# Designing a minibinder against YncA

An arginine stands on one helix of the L-amino acid N-acyltransferase YncA, with a glutamate, a tyrosine and a methionine along the same stretch. Nearby strands and loops add more charged and hydrophobic side chains. This surface was the setting for a series of mutations in a 63-residue minibinder.

Target sequence: MFVRLALREDEDAVIEMATANARETMPGEPIDADVMHERFQEYLDTSFPTAFVVQDNGRLVGLLVADTGSYDHRTGFFVLQKVLYVSPDKRGTRAAVLLANELISYATRMGAVEIVGGNDNDFQSERTARFMERFGFRRVGFMMSKRLDGQHGPESQ

Starting binder: MKTETQKRMDSFLEGLAKMSFFADEAYLRRIEDNYVDDTGLSDENIEELRAGLEEIIRKAKER

Folding the sequences together gives this model.
Amino acid sequence: MFVRLALREDEDAVIEMATANARETMPGEPIDADVMHERFQEYLDTSFPTAFVVQDNGRLVGLLVADTGSYDHRTGFFVLQKVLYVSPDKRGTRAAVLLANELISYATRMGAVEIVGGNDNDFQSERTARFMERFGFRRVGFMMSKRLDGQHGPESQ
Amino acid sequence: MKTETQKRMDSFLEGLAKMSFFADEAYLRRIEDNYVDDTGLSDENIEELRAGLEEIIRKAKER
Repeated sequence: MFVRLALREDEDAVIEMATANARETMPGEPIDADVMHERFQEYLDTSFPTAFVVQDNGRLVGLLVADTGSYDHRTGFFVLQKVLYVSPDKRGTRAAVLLANELISYATRMGAVEIVGGNDNDFQSERTARFMERFGFRRVGFMMSKRLDGQHGPESQ
Repeated sequence: MKTETQKRMDSFLEGLAKMSFFADEAYLRRIEDNYVDDTGLSDENIEELRAGLEEIIRKAKER
């Protein structure tokens, strides 16, 4: 079991994992395949956004997606952890630890000022926060969300 | 021209080249060793990957 950058041949597996993550953490969220393919191409072509995968005996079992943001008040940039997903059968293994260490290593090598991440949804928020704290992350506030698209009915499913 | 295995190896080497801007030689070699151990490549393909990584490391040192 090891972590590496996502490769071109990983596209189907990465999109499957990203879709599984979206289904689990944001139930009812519309999924657009063309958008996901475009984002994957971006992961291959840029330093940010980029994707890392955990490979275990030829199978991809983990996904980390990271991007950057800028500050309004200072120089430098921060890394935004967007997706941190482990396949259900590999939860409780080193997979999540490998992804967290890779996020920190990559952000450090890129010269980021900080990493911002954790839950932007209600899925297992306390567990995720405690996991991140083991890596030196600090709880600094609350993520607030207000839906404006009105997609909560059968059409969104 | 190129086989599917050769295309995958080329893509992997492009990933290592991208990582060479952020990771040292020891990290890159460890990732390649893990990939080789996990994918079951032929000895000829392993030699090709090793040569590709040596070129990446050489270019990184020139930066």

Every structure and outcome here came from computation, with nothing measured in an assay. The starting binder could not be placed reliably on the target. Each design was built on the current lead, the best sequence up to that point, and compared with it.

## The binder's first two helices

The G15S variant, written G15→S, was predicted to keep roughly the affinity of the starting binder. The new serine, in helix 1, only grazed the target's L5 and L7. The mutation was not carried forward.

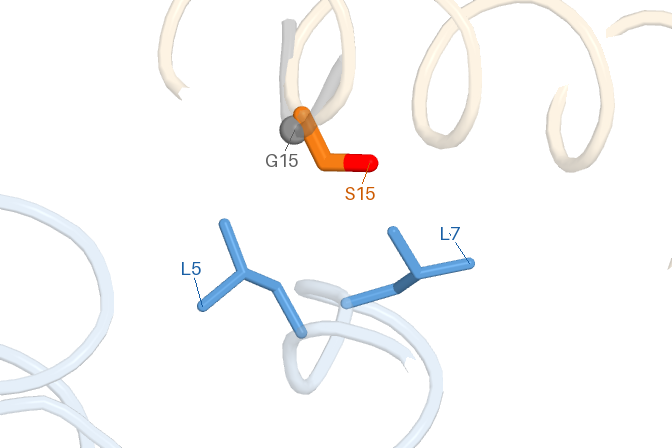
G15→S near target L5 and L7, with the old side chain in gray, the new one in orange and target residues in blue. Here and below, any dashes link polar atoms that lie close in one sampled model; the text follows the consensus of the predictions, so the two can differ.

Given R8→K + F12→Y + N34→F, predicted binding dropped. The first two mutations lay in helix 1 and the third in helix 2. Neither this design nor its parent had a trustworthy placement, so contacts could not explain the drop.

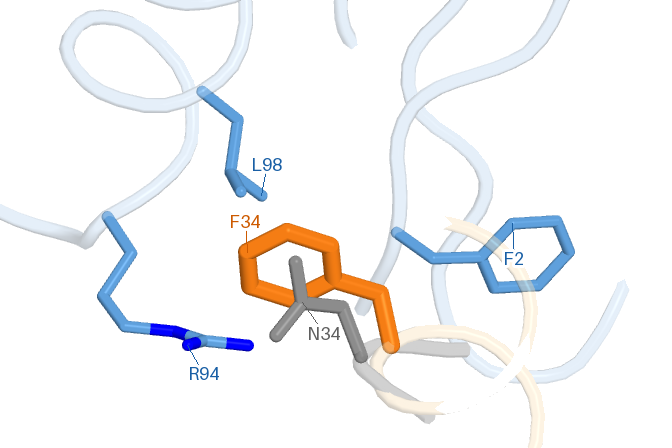
N34→F near target F2, R94 and L98, with the old binder laid onto the new pose.

Variant K18→R + Y35→V + D38→F behaved in the model as a compromised binder. It kept a positive charge in helix 1, while helix 2 lost an aromatic ring at one position and traded an acid for a ring at another. Its position stayed uncertain, and no single mutation could be blamed.

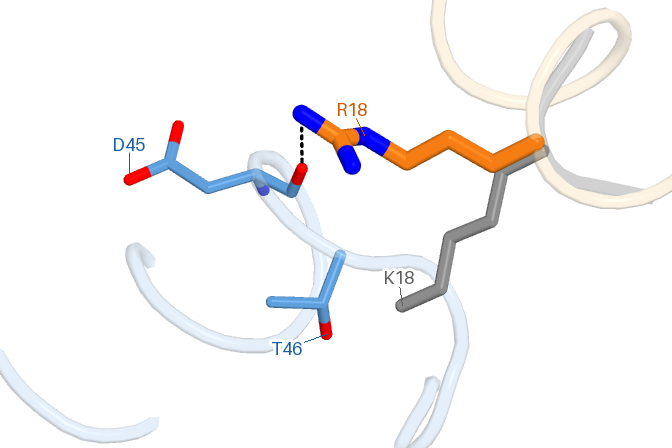
K18→R near target D45 and T46, with the old binder laid onto the new pose.

## The loops and their neighbors

Relative to the current lead, F12→I + F22→I + Y27→K made the modelled interaction weaker. Three aromatic rings went at once, from helix 1, the following loop and helix 2. No dependable contacts emerged to show which mattered, and the starting binder remained the lead.

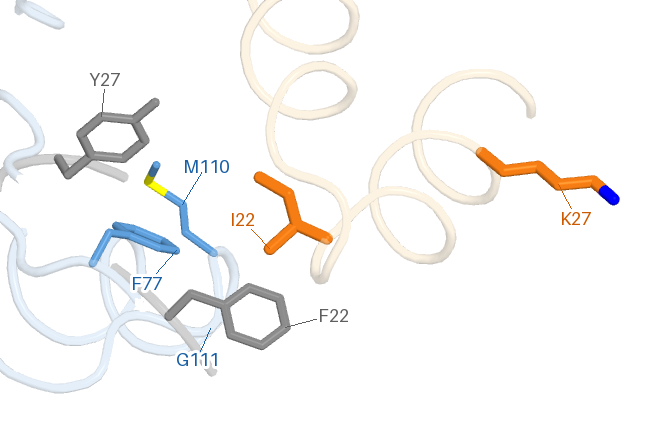
F22→I and Y27→K near target F77, M110 and G111, with the old binder laid onto the new pose.

Grafting F22→Y + G40→D + K59→E onto the lead improved its predicted grip. The binder now had a defined position, with loop residue Y22 resting against the target's Y106, R109 and M110 and forming a backbone hydrogen bond with R109. Neither D40, in a later loop, nor E59, in helix 3, made steady contact. The tyrosine was the most visible candidate, but the added negative charge might also have helped, and no design separated them. All three were carried forward.

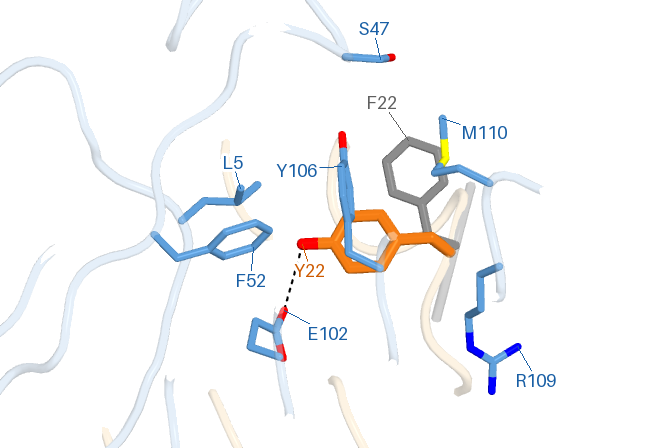
F22→Y among target residues including Y106, R109 and M110.

Computed binding after D24→A was weaker. This loop aspartate had only brushed the target's R109, yet with alanine the binder lost its defined position. The acid may have offered longer-range attraction or helped shape the loop; so light a contact did not settle the matter.

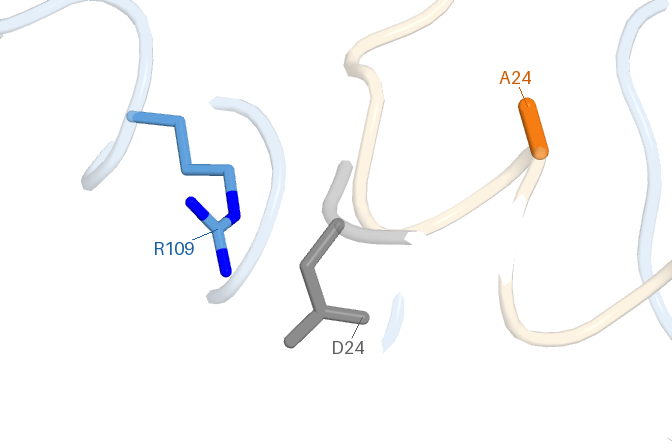
D24→A near target R109, with the variant laid onto the earlier design's pose.

## Facing the target's L5 and R109

The M19→E variant was predicted to gain a great deal of affinity. Methionine, in helix 1, had leaned on the target's L5. Glutamate kept that contact and added a salt bridge to R109, despite coming close to the target's like-charged E102. Its methylene groups could plausibly serve the leucine while its carboxylate served the arginine.

Contacts also appeared along helix 1: the binder's R8 paired with target D10, its S11 met target L7, and its F12 met target R4. The binder's Y22 gave up its contact with Y106 and its hydrogen bond to R109. This design became the current lead.

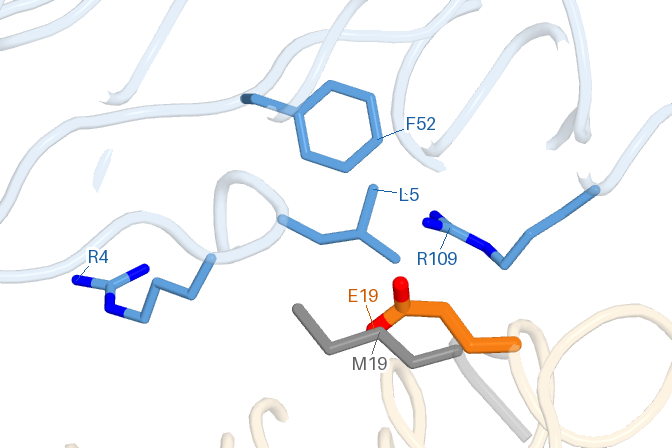
M19→E with target R4, L5, F52 and R109.

With Y22→R, predicted binding fell sharply. In the lead, the tyrosine lay against the target's S47 and M110, whereas the arginine variant could not be placed with confidence. Replacing a flat ring with a flexible positive side chain probably sacrificed packing and brought a like charge toward the target's R109.

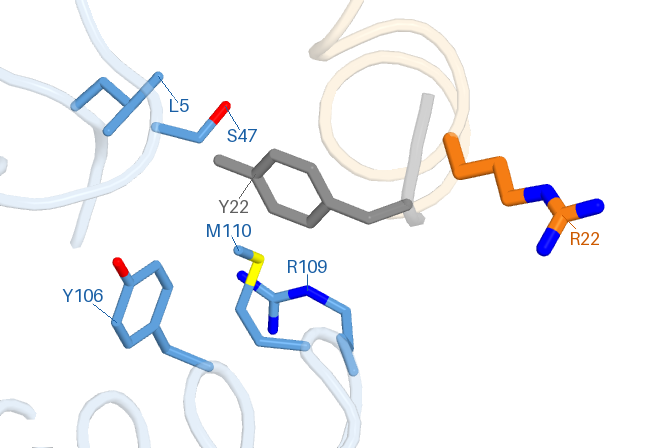
Y22→R near target S47, Y106, R109 and M110, with the variant laid onto the earlier design's pose.

Variant E19→K was modelled as a severely compromised binder. The glutamate had touched target L5 and bridged to R109, and with lysine no reliable arrangement remained. Charge reversal might have seemed attractive near the target's E102, but the result suggested that pairing with R109 counted for more.

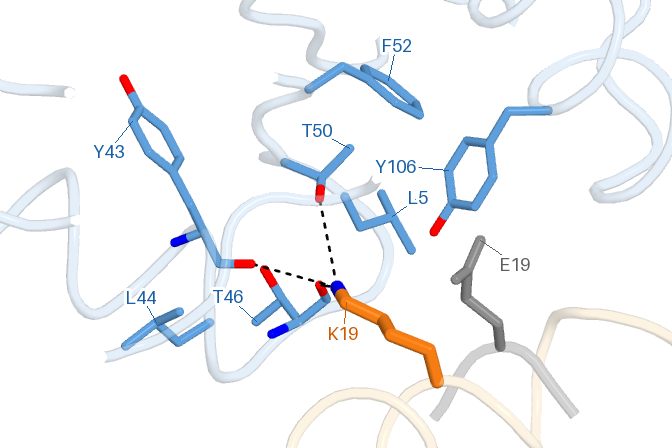
E19→K with target residues including L5, Y43, F52 and Y106.

## Polar contacts and ring size across the site

Compared with the lead, R8→A + S11→T + D38→T made the predicted interaction much weaker. The binder's R8 had formed a salt bridge with target D10, and its S11 had touched L7 and hydrogen-bonded to E9. In helix 2, D38 had hydrogen-bonded to the target's Q55 and the backbone of N57 and G58. With all three changed, the placement became uncertain, and the damage could not be apportioned.

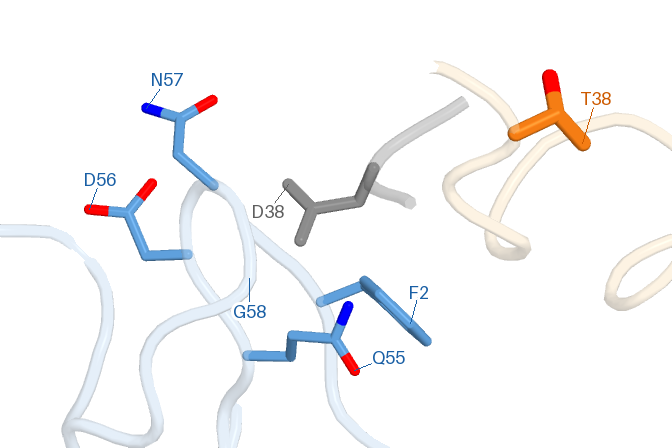
D38→T near target F2 and Q55 through G58, with the variant laid onto the earlier design's pose.

Introducing Y22→W loosened the lead's modelled grip. Where tyrosine had contacted the target's S47 and M110, tryptophan reached L5, Y106, R109 and M110, and the binder's D24 gained a salt bridge to R109. However, the binder lost the salt bridges from E19 to target R109 and from R8 to target D10, along with S11's contact with L7. The larger ring seemed to win local packing at the expense of the fit along helix 1.

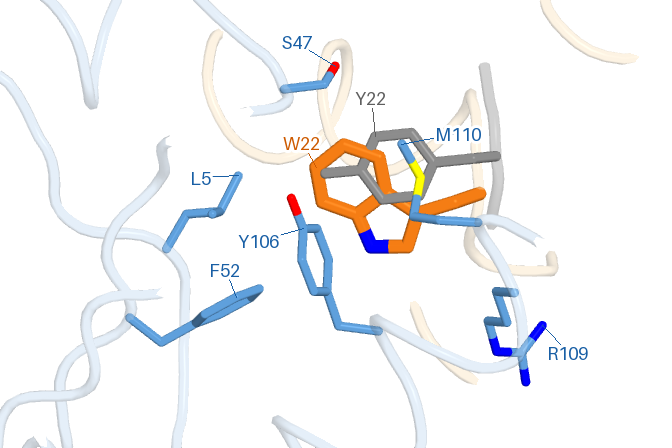
Y22→W among target residues including L5, Y106, R109 and M110.

Predicted binding after E19→T was far weaker. Short, uncharged threonine made only glancing contact with the target's L5 and offered no salt bridge to R109. The binder's Y22 regained contact with target Y106, but its Y27 lost a hydrogen bond to R109 and its T39 lost one to Q55. Glutamate's reach and charge apparently helped to seat distant parts of the binder too.

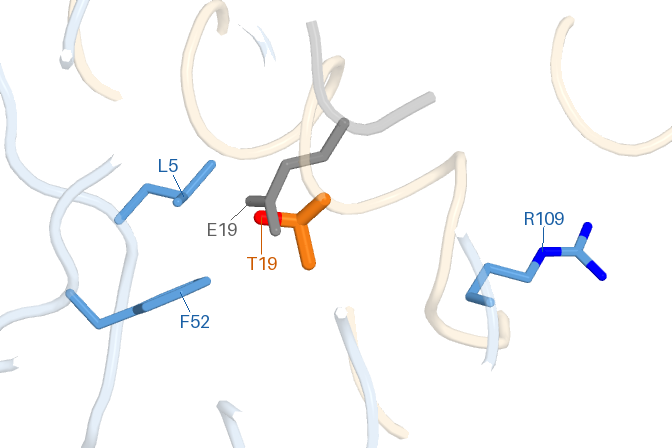
E19→T with target L5, F52 and R109.

## The target's N-terminal stretch and the Q55–G58 turn

The D38→Q variant was expected to lose much of the lead's affinity. The aspartate had nestled against the target's F2 and Q55 through N57, making side-chain and backbone hydrogen bonds. Glutamine removed a like-charge encounter with target D56, yet the binder no longer settled into a clear position. A short carboxylate is well suited to accepting hydrogen bonds from a turn, and the longer, neutral amide probably could not reproduce that geometry.

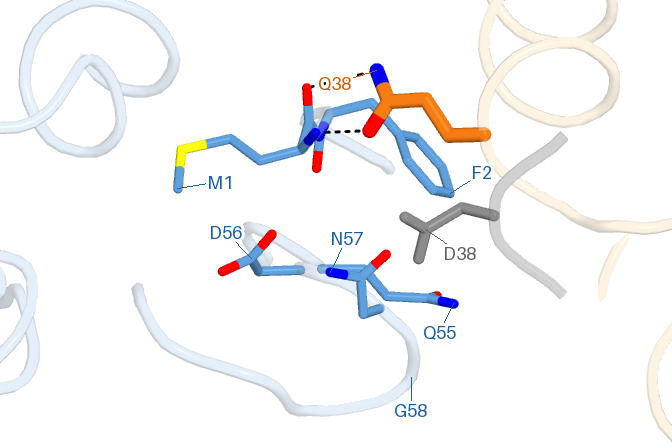
D38→Q with target M1, F2 and Q55 through G58.

Given K7→R + R8→Y + Y35→K, computed binding dropped steeply. The binder's K7 had only skimmed target E9, but its R8 had paired with D10, and its Y35 had rested on the target's F2 and R4. The variant had no dependable placement. Losing the salt bridge, losing the ring and putting lysine near an arginine were all possible causes.

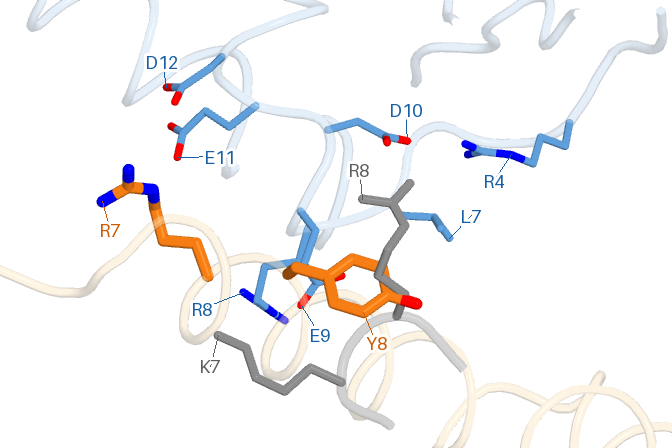
R8→Y and K7→R near target R4 and L7 through D12, with the variant laid onto the earlier design's pose.

Variant S11→P + A23→L + D38→L behaved as a much poorer binder in the prediction, and its position was unresolved. Proline removed the hydroxyl that had faced target E9 and risked distorting helix 1. Loop residue A23 had made only faint contact with target R109, while leucine at 38 could not supply the aspartate's side-chain hydrogen bonds. The three effects could not be separated.

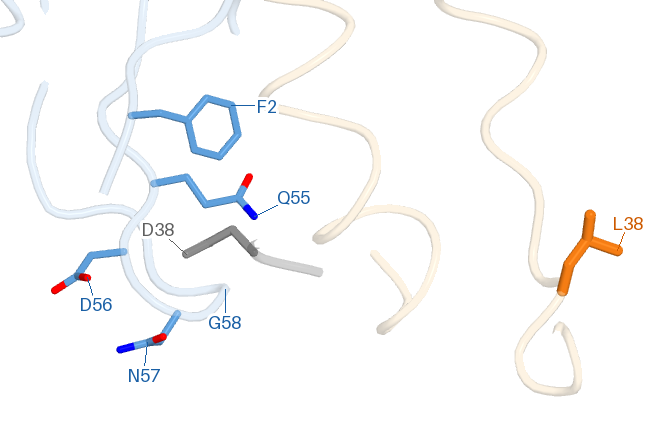
D38→L near target F2 and Q55 through G58, with the variant laid onto the earlier design's pose.

Relative to the lead, Y35→I made the modelled interaction far weaker. The tyrosine in helix 2 had lain against the target's F2 and R4, and without it the model found no convincing arrangement. An aromatic face can pack with both phenylalanine and arginine, which a compact, branched side chain probably could not match.

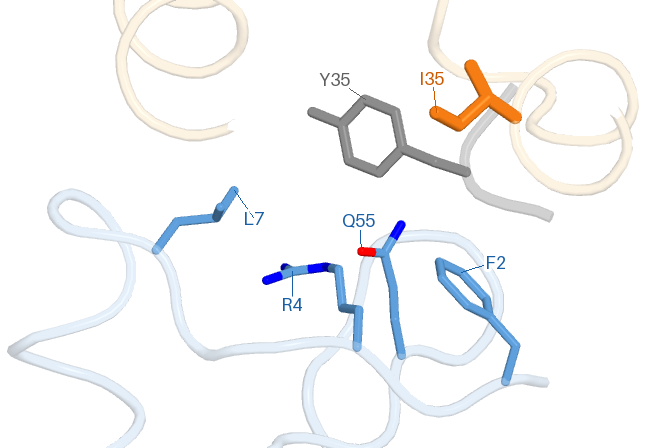
Y35→I near target F2, R4, L7 and Q55, with the variant laid onto the earlier design's pose.

## Helix 1 along the target's L5

Placing E19→L in the lead greatly loosened its predicted grip. Leucine might have suited the target's L5, but it could not replace the salt bridge to R109, and the binder's position became uncertain. Methionine, lysine, threonine and leucine had all fared worse than glutamate here, and all lacked its negative charge.

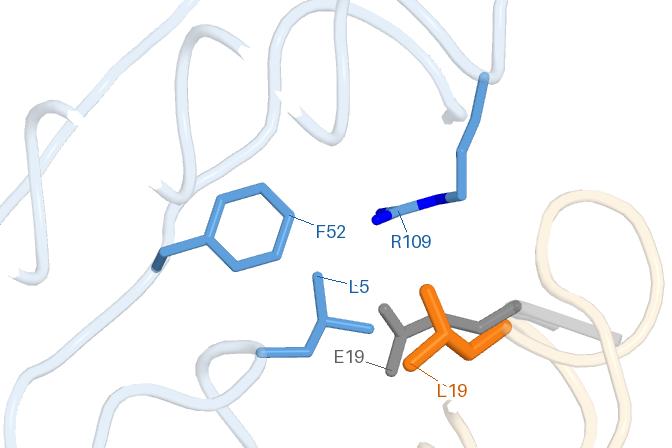
E19→L with target L5, F52 and R109.

Predicted binding after G15→S was far stronger. Glycine had scarcely reached the target's L5, whereas serine sat against it. The small side chain probably filled a gap, and it may also have steadied helix 1. The same mutation had made little difference in the starting binder, which suggested that its value depended on neighbors that already held the helix in place. It was carried forward.

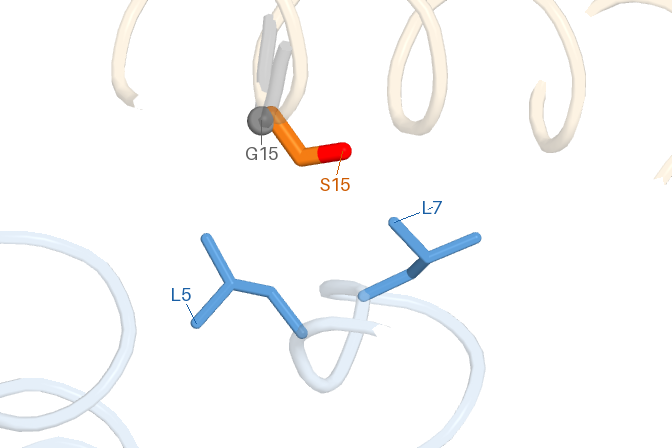
G15→S beside target L5 and L7.

## The assembled interface

The best design overall carried G15→S + M19→E + F22→Y + G40→D + K59→E. It was predicted to bind far better than the starting binder, with a confidently modelled interface.

Final binder: MKTETQKRMDSFLESLAKESFYADEAYLRRIEDNYVDDTDLSDENIEELRAGLEEIIREAKER

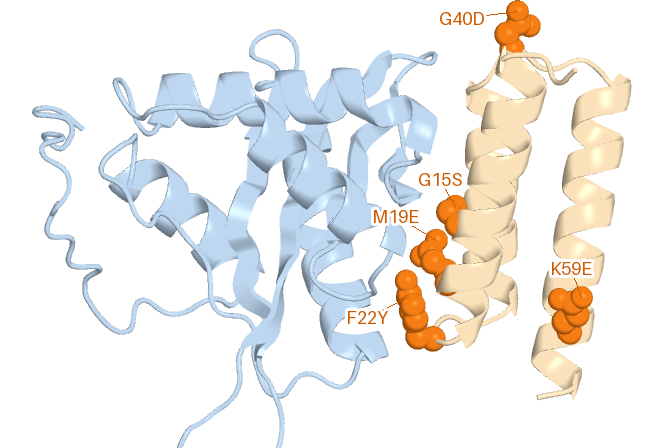
The whole final complex, with the target in pale blue, the binder in pale orange and side chains that differ from the start as orange spheres.

At the center of the site, the predictions favored serine over glycine at binder position 15, against the target's L5, and glutamate at 19, reaching from L5 to R109. They favored tyrosine at 22, beside the target's Y106 and M110, and keeping the nearby aspartate at 24. On the flank, they favored an aromatic ring at 35 for the target's F2 and R4, and a short acid at 38 for the Q55–G58 turn.

Other binder residues supported the modelled interface but were never mutated alone. R8 paired with target D10, S11 hydrogen-bonded to E9, and F12 rested on R4 and L7. K18 reached the backbone of the target's Y43 and T46, while Y27 hydrogen-bonded to E102 and R109.

The predictions argued against neutral or positive side chains at 19, arginine or the bulkier tryptophan at 22, and giving up the ring at 35 or the aspartate at 38. They favored keeping the acids at 19 and 38 even though each lay near a like charge on the target.